The target is a 77-residue stretch, possibly a single domain, of a glucose/sorbosone dehydrogenase domain-containing protein from Bacteroidota. The site is a run of beta strands and their neighbouring loops. Our 74-residue minibinder starts with one strand paired along the target's last strand and two helices alongside.

Target sequence: MEIVTSDKYPAWKGNILSGSLKYNYMHRDVFDENDVLIKEEKLFPDIGRMRSIEQCADGYIYFGLEDPGRIYRIVPA

Starting binder: QKYRIAEVKMKFKNSPEIQRKVDELRRMLEEMAKNGGDPEEMDRVFRMIFRILKDYLESGGEVDIPEVIVYKEN

This is the structural model for those sequences.
Amino acid sequence: MEIVTSDKYPAWKGNILSGSLKYNYMHRDVFDENDVLIKEEKLFPDIGRMRSIEQCADGYIYFGLEDPGRIYRIVPA
Amino acid sequence: QKYRIAEVKMKFKNSPEIQRKVDELRRMLEEMAKNGGDPEEMDRVFRMIFRILKDYLESGGEVDIPEVIVYKEN
């Protein structure tokens, strides 16, 4: 689970990203100004089951998939 | 909003010690996957790789620009 604080993803700031080996997607939770959950979104459906998701010091979000030995990062549009 | 992901090229500029360690861990993980390794041990090795990347970035290190893989929507 990771809270997006980076300026690399301005549209996702304050959202929570999560993943697990139980699902084949990354989950995004969106909150309003009062911390009320207003939207849930499945990102990258069928990409693979997730090992990790972390926001790193360079401001990018990195993640692993069940496919071993590879790390990916989310590239903002 | 378009989603994009990129595979990180595990090329650690000017850090051959880090490169060698990561290459070793990746080789271990690939062999474990090939041989039906313990999922818990494989996750531990993956976290070691991820930790090395995190520490490298935190110290101001740079990785090679990843090749962008356009996510294909169904």

Every structure and change in binding here is computed, with a model judging predicted interfaces, and none is measured. Each round makes its swaps on the running best binder, which is initially the starting design.

Problem: What happens with F to L at position 50, E to D at position 67 and K to Y at position 72?

Solution: Predicted binding is about the same, so the starting design stays. On the binder's second helix, the smaller L50 keeps target E54 but loses S52, Y62, F63 and I71. The binder's new Y72 reaches target L43, F44 and P45, perhaps offsetting that loss. Position 67 has no steady contact either way.

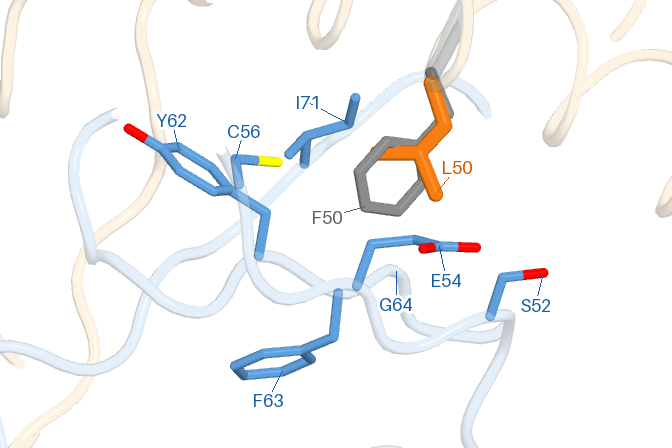
F to L at position 50 near target E54, Y62 and I71, with the old side chain gray, the new one orange and target residues blue. These views use one predicted model apiece and draw its polar contacts as dashes; the description keeps to bonds found in a majority of the models.

Problem: How about Q to L at position 1, E to M at position 7 and R to T at position 26?

Solution: The design is predicted to bind much as before. On the binder's first strand, M7 still lies against target R70 and Y72 but cannot form glutamate's salt bridge to R70. Binder E30 forms one instead, which may compensate. T26 drops the hydrogen bond to target G69, and position 1 stays clear of the target.

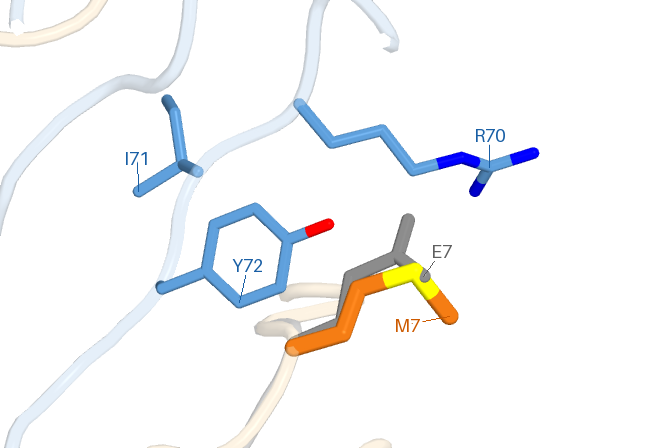
E to M at position 7, with target R70 and Y72.

Problem: What follows from E to L at position 7, M to F at position 10 and F to V at position 46?

Solution: This one is predicted to bind far worse. Binder F46, on the second helix, rests against target R51, G64 and I71, while the short valine only grazes R51 and S52. That lost packing is a plausible cause, though L7 also gives up the salt bridge. F10 gains contact with target I71.

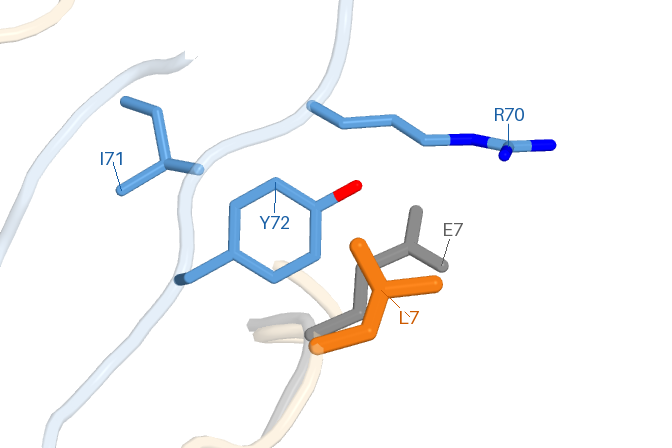
E to L at position 7, with target R70 and Y72.

Problem: And K to W at position 2, E to I at position 7 and L to I at position 53?

Solution: Predicted binding falls sharply. Binder L53 fits against target Y62 and I71, but isoleucine, which branches closer to the backbone, hardly reaches I71 and loses Y62. I7 lets go of target R70, and W2 finds no steady partner. The blame could be shared.

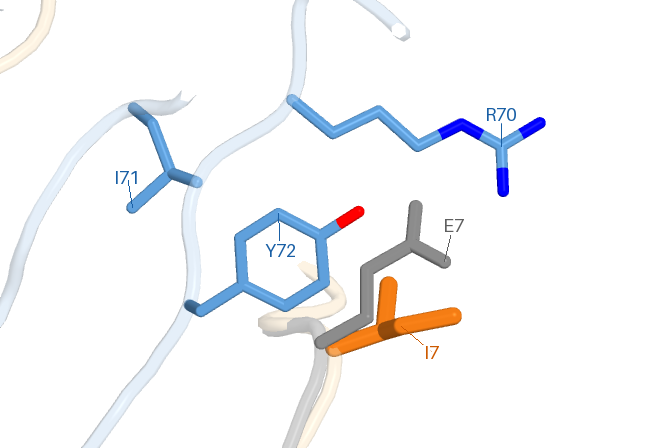
E to I at position 7, beside target R70 and Y72.

Problem: What do A to G at position 6, V to I at position 8 and L to K at position 29 do?

Solution: The binder is predicted to bind worse. G6 and I8 preserve the backbone hydrogen bonds to target R73 and I71, but I8 loses target Y72, and K29, on the first helix, leaves target P68. Glycine's flexibility may also loosen the strand.

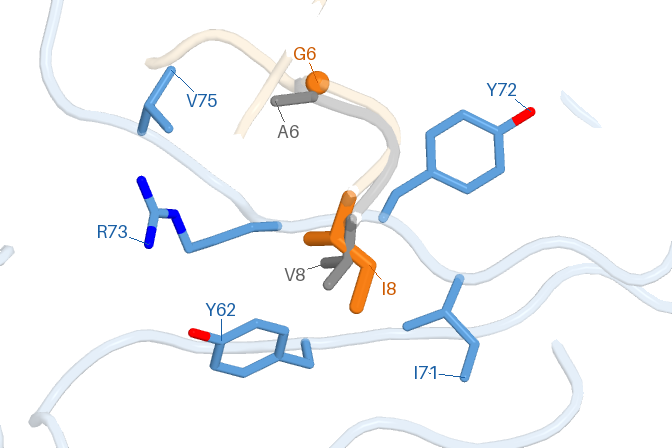
V to I at position 8 and A to G at position 6, with target Y62, I71, Y72 and R73.

Problem: What about R to E at position 4, L to M at position 29 and Y to N at position 71?

Solution: The prediction hardly moves. Despite the reversed charge, binder E4 keeps its bond to target V75, which runs backbone to backbone. M29 holds target P68 and adds G69, while N71 gives up the tyrosine's contact with target F44.

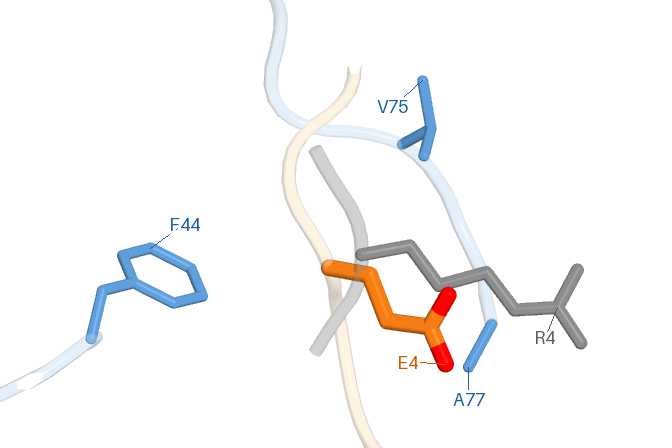
R to E at position 4, with target V75 and A77.

Problem: How does the binder take D to E at position 43, F to L at position 46 and L to M at position 53?

Solution: It is predicted to bind worse. Binder L46 and M53 touch the same target residues as their predecessors, and E43 only brushes target R51 and S52, so the contacts don't explain the drop. Leucine may fill the space less well than a flat ring.

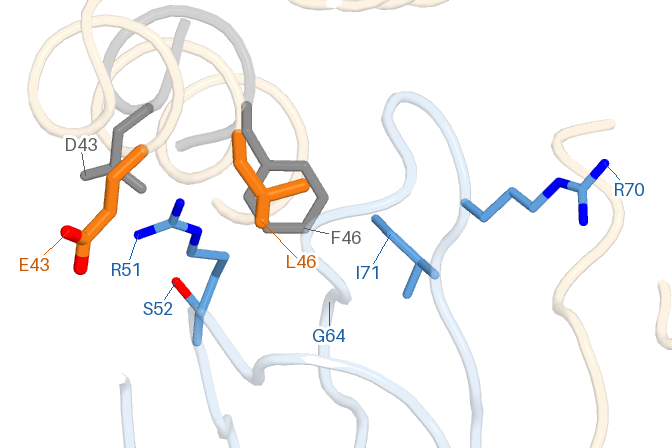
F to L at position 46 and D to E at position 43, with target R51, G64 and I71.

Problem: What comes of R to F at position 4, R to Y at position 26 and M to D at position 42?

Solution: Predicted binding holds level. Binder F4 retains the backbone bond to target V75. D42 gains a salt bridge with target R51, while Y26 loses the hydrogen bond to target G69, so the two may cancel.

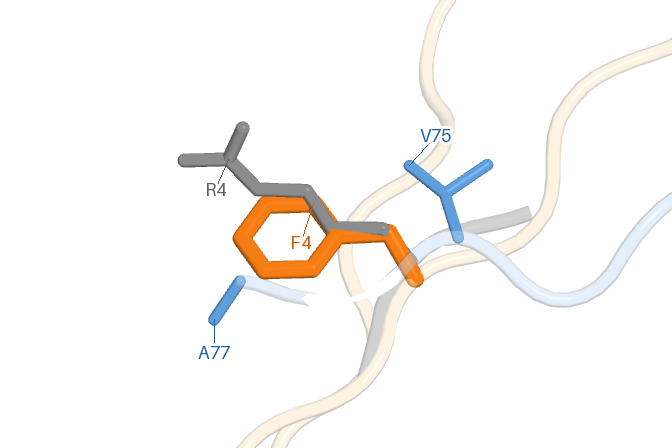
R to F at position 4, with target V75 and A77.

Problem: Now take A to S at position 6, F to Y at position 46 and E to A at position 58. What changes?

Solution: Little, as far as predicted binding goes. Binder Y46 keeps the ring's packing and adds a hydrogen bond to the backbone of target G64, suggesting that either aromatic fits. S6 maintains the strand pairing, and A58 nearly loses touch with target A57.

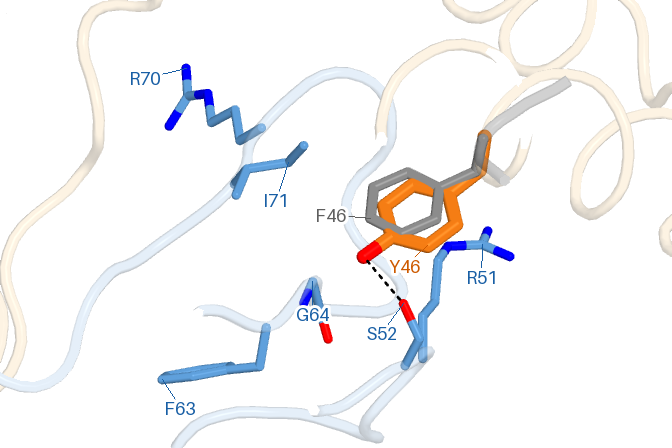
F to Y at position 46, with target R51, G64 and I71.

Problem: Where do D to E at position 43, F to L at position 50 and I to E at position 69 lead?

Solution: The design is predicted to bind better, and all three swaps enter the running best. The longer binder E43 now lies against target R51, a good match for an acid. L50 loses only target F63, keeping S52, E54, Y62 and I71 this time. E69 makes no steady contact. The first two swaps appeared separately in rounds that brought no gain, so the combination may matter.

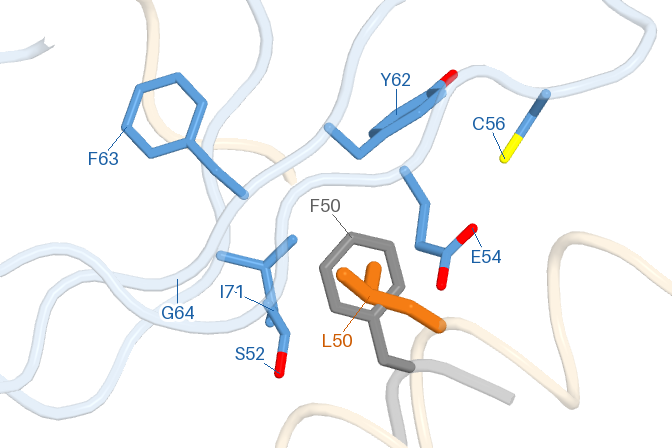
F to L at position 50, with target S52, E54, Y62 and I71.

Problem: From there, what about A to V at position 6, E to D at position 43 and L to Q at position 57?

Solution: It is predicted to bind about as well, and the running best stands. Binder V6 adds contact with target V75, and D43 stays on target R51 while hydrogen bonding to S52. Q57 bonds to target A57 and D58. These gains may be offset elsewhere, as binder L50 leaves target I71 and binder E67 leaves R73.

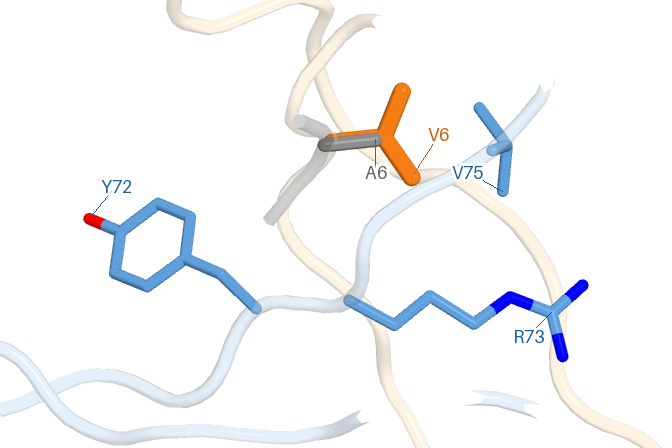
A to V at position 6, with target R73 and V75.

Problem: What is the effect of K to R at position 2, R to Q at position 4 and E to Q at position 73?

Solution: No real change in binding is predicted. Binder R2 skims target A77 as lysine did, and Q4 keeps the backbone bond to target V75 but not the packing. Q73 stays on target F44 and removes a negative charge near target E41, with no evident net benefit.

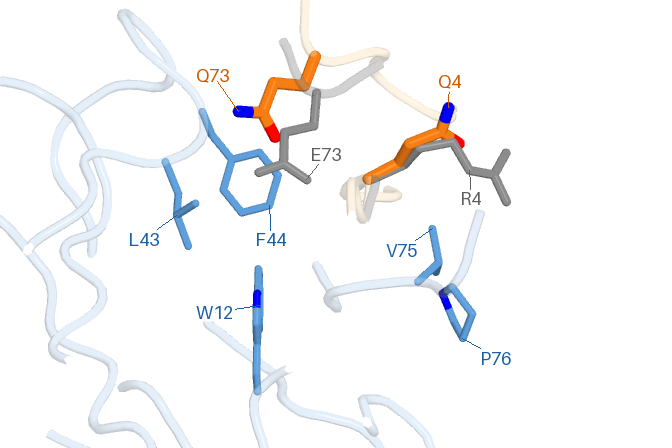
R to Q at position 4 and E to Q at position 73, with target F44 and V75.

Problem: How do A to Y at position 6, L to Q at position 57 and K to Y at position 72 fare?

Solution: The result is predicted to bind better and becomes the running best. Binder Y6 keeps the backbone bond to target R73 and reaches V75. Where leucine merely touched target D58, polar Q57 hydrogen bonds to it and to the A57 backbone. On the second strand, Y72 replaces an unengaged lysine, covering target F44, P45 and I47 and bonding to the P45 backbone. The latter two swaps also featured in level rounds, and none of the three can be credited alone.

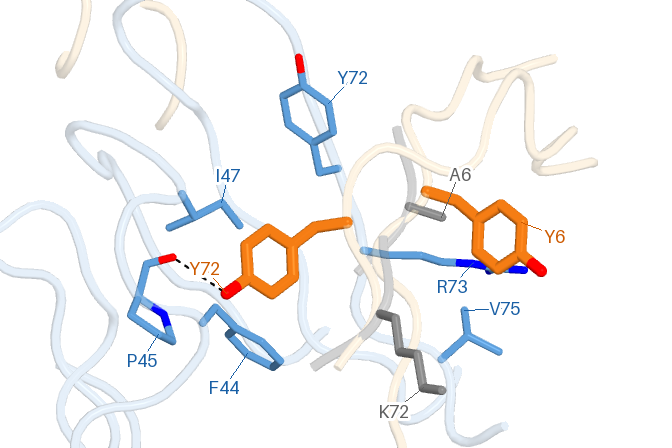
A to Y at position 6 and K to Y at position 72, with target F44, P45, I47 and V75.

Problem: What happens with E to F at position 7, F to L at position 46 and Y to D at position 71?

Solution: The model predicts much worse binding. Binder F46 now also touches target L65, G69 and R70, all of which leucine misses. Binder Y71 has settled against target I47, L65 and Y72, a greasy patch that aspartate abandons. F7 forfeits the salt bridge to target R70. Losing both original rings probably costs considerable packing.

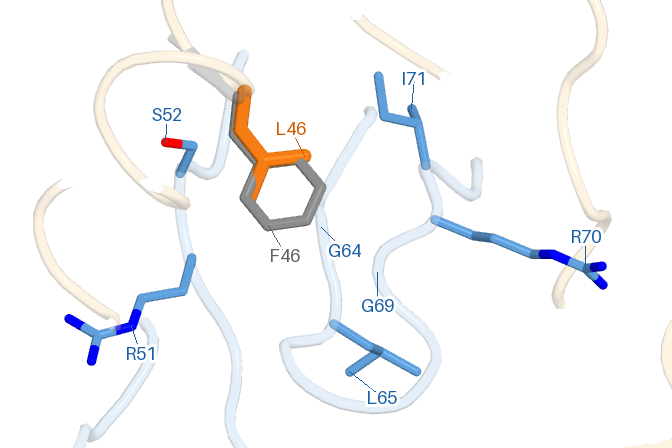
F to L at position 46, with target R51, L65, G69 and R70.

Problem: And E to A at position 7, M to F at position 10 and R to I at position 47?

Solution: Predicted binding is essentially unchanged. Binder A7 loses target R70, but binder E69 forms a salt bridge to it, much as E30 did in round 2. F10 adds target Y62 to its contact with I71, and position 47 stays at the fringe of target S52.

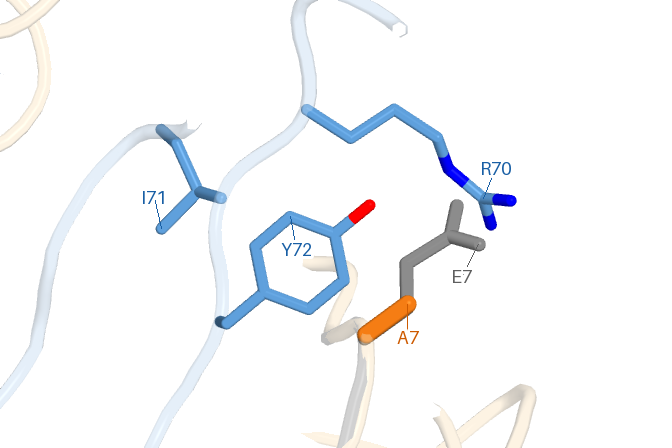
E to A at position 7, with target R70 and Y72.

Problem: What results from K to N at position 2, E to P at position 7 and E to D at position 67?

Solution: This design is predicted to bind worse. Binder P7 loses target R70, and proline, rigid and lacking a backbone NH, may distort the pairing strand. D67 keeps the salt bridge to target R73 without the packing, while N2 retains the backbone bond to target A77.

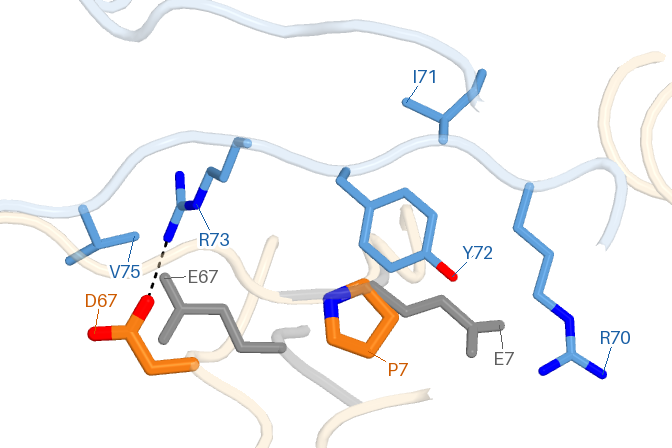
E to P at position 7 and E to D at position 67, with target R70, Y72 and R73.

The best design overall comes from round 13 and carries round 10's swaps too, giving the binder Y6, E43, L50, Q57, E69 and Y72. It is predicted to bind far better than the start, with a confidently modelled interface.

Final binder: QKYRIYEVKMKFKNSPEIQRKVDELRRMLEEMAKNGGDPEEMERVFRMILRILKDYQESGGEVDIPEVEVYYEN

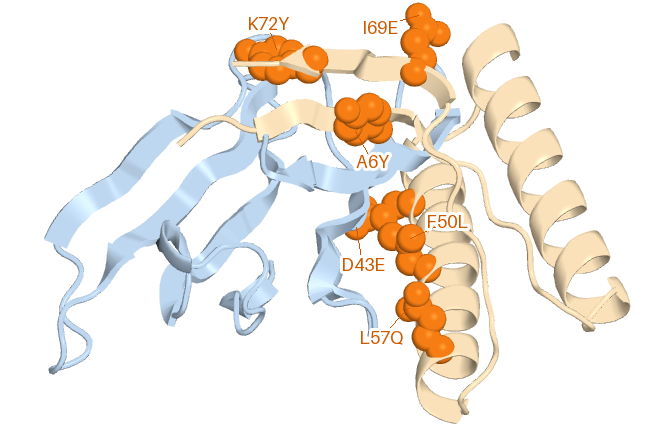
The final complex, with the target pale blue, the binder pale orange and side chains that differ from the start as orange spheres.

So what does this target want? The predictions favor an intact edge strand, with binder positions 2, 4, 6 and 8 pairing with target A77, V75, R73 and I71. Position 4 tolerates varied side chains, while Y3, I5 and V8 supply hydrophobic packing. Designs with glycine at 6 or proline at 7 fared worse.

On the second helix, the predictions favor an aromatic at 46 and leucine at 53, since every round departing from either lost ground, though always alongside other swaps. The best design also has leucine at 50, an acid at 43 facing target R51, and glutamine at 57 for the polar loop at target D58.

Its tyrosines at 71 and 72 cover the hydrophobic surface around target I47, and aspartate at 71 looks best avoided once that contact forms. Finally, the predictions favor an acid near target R70, though it need not come from position 7.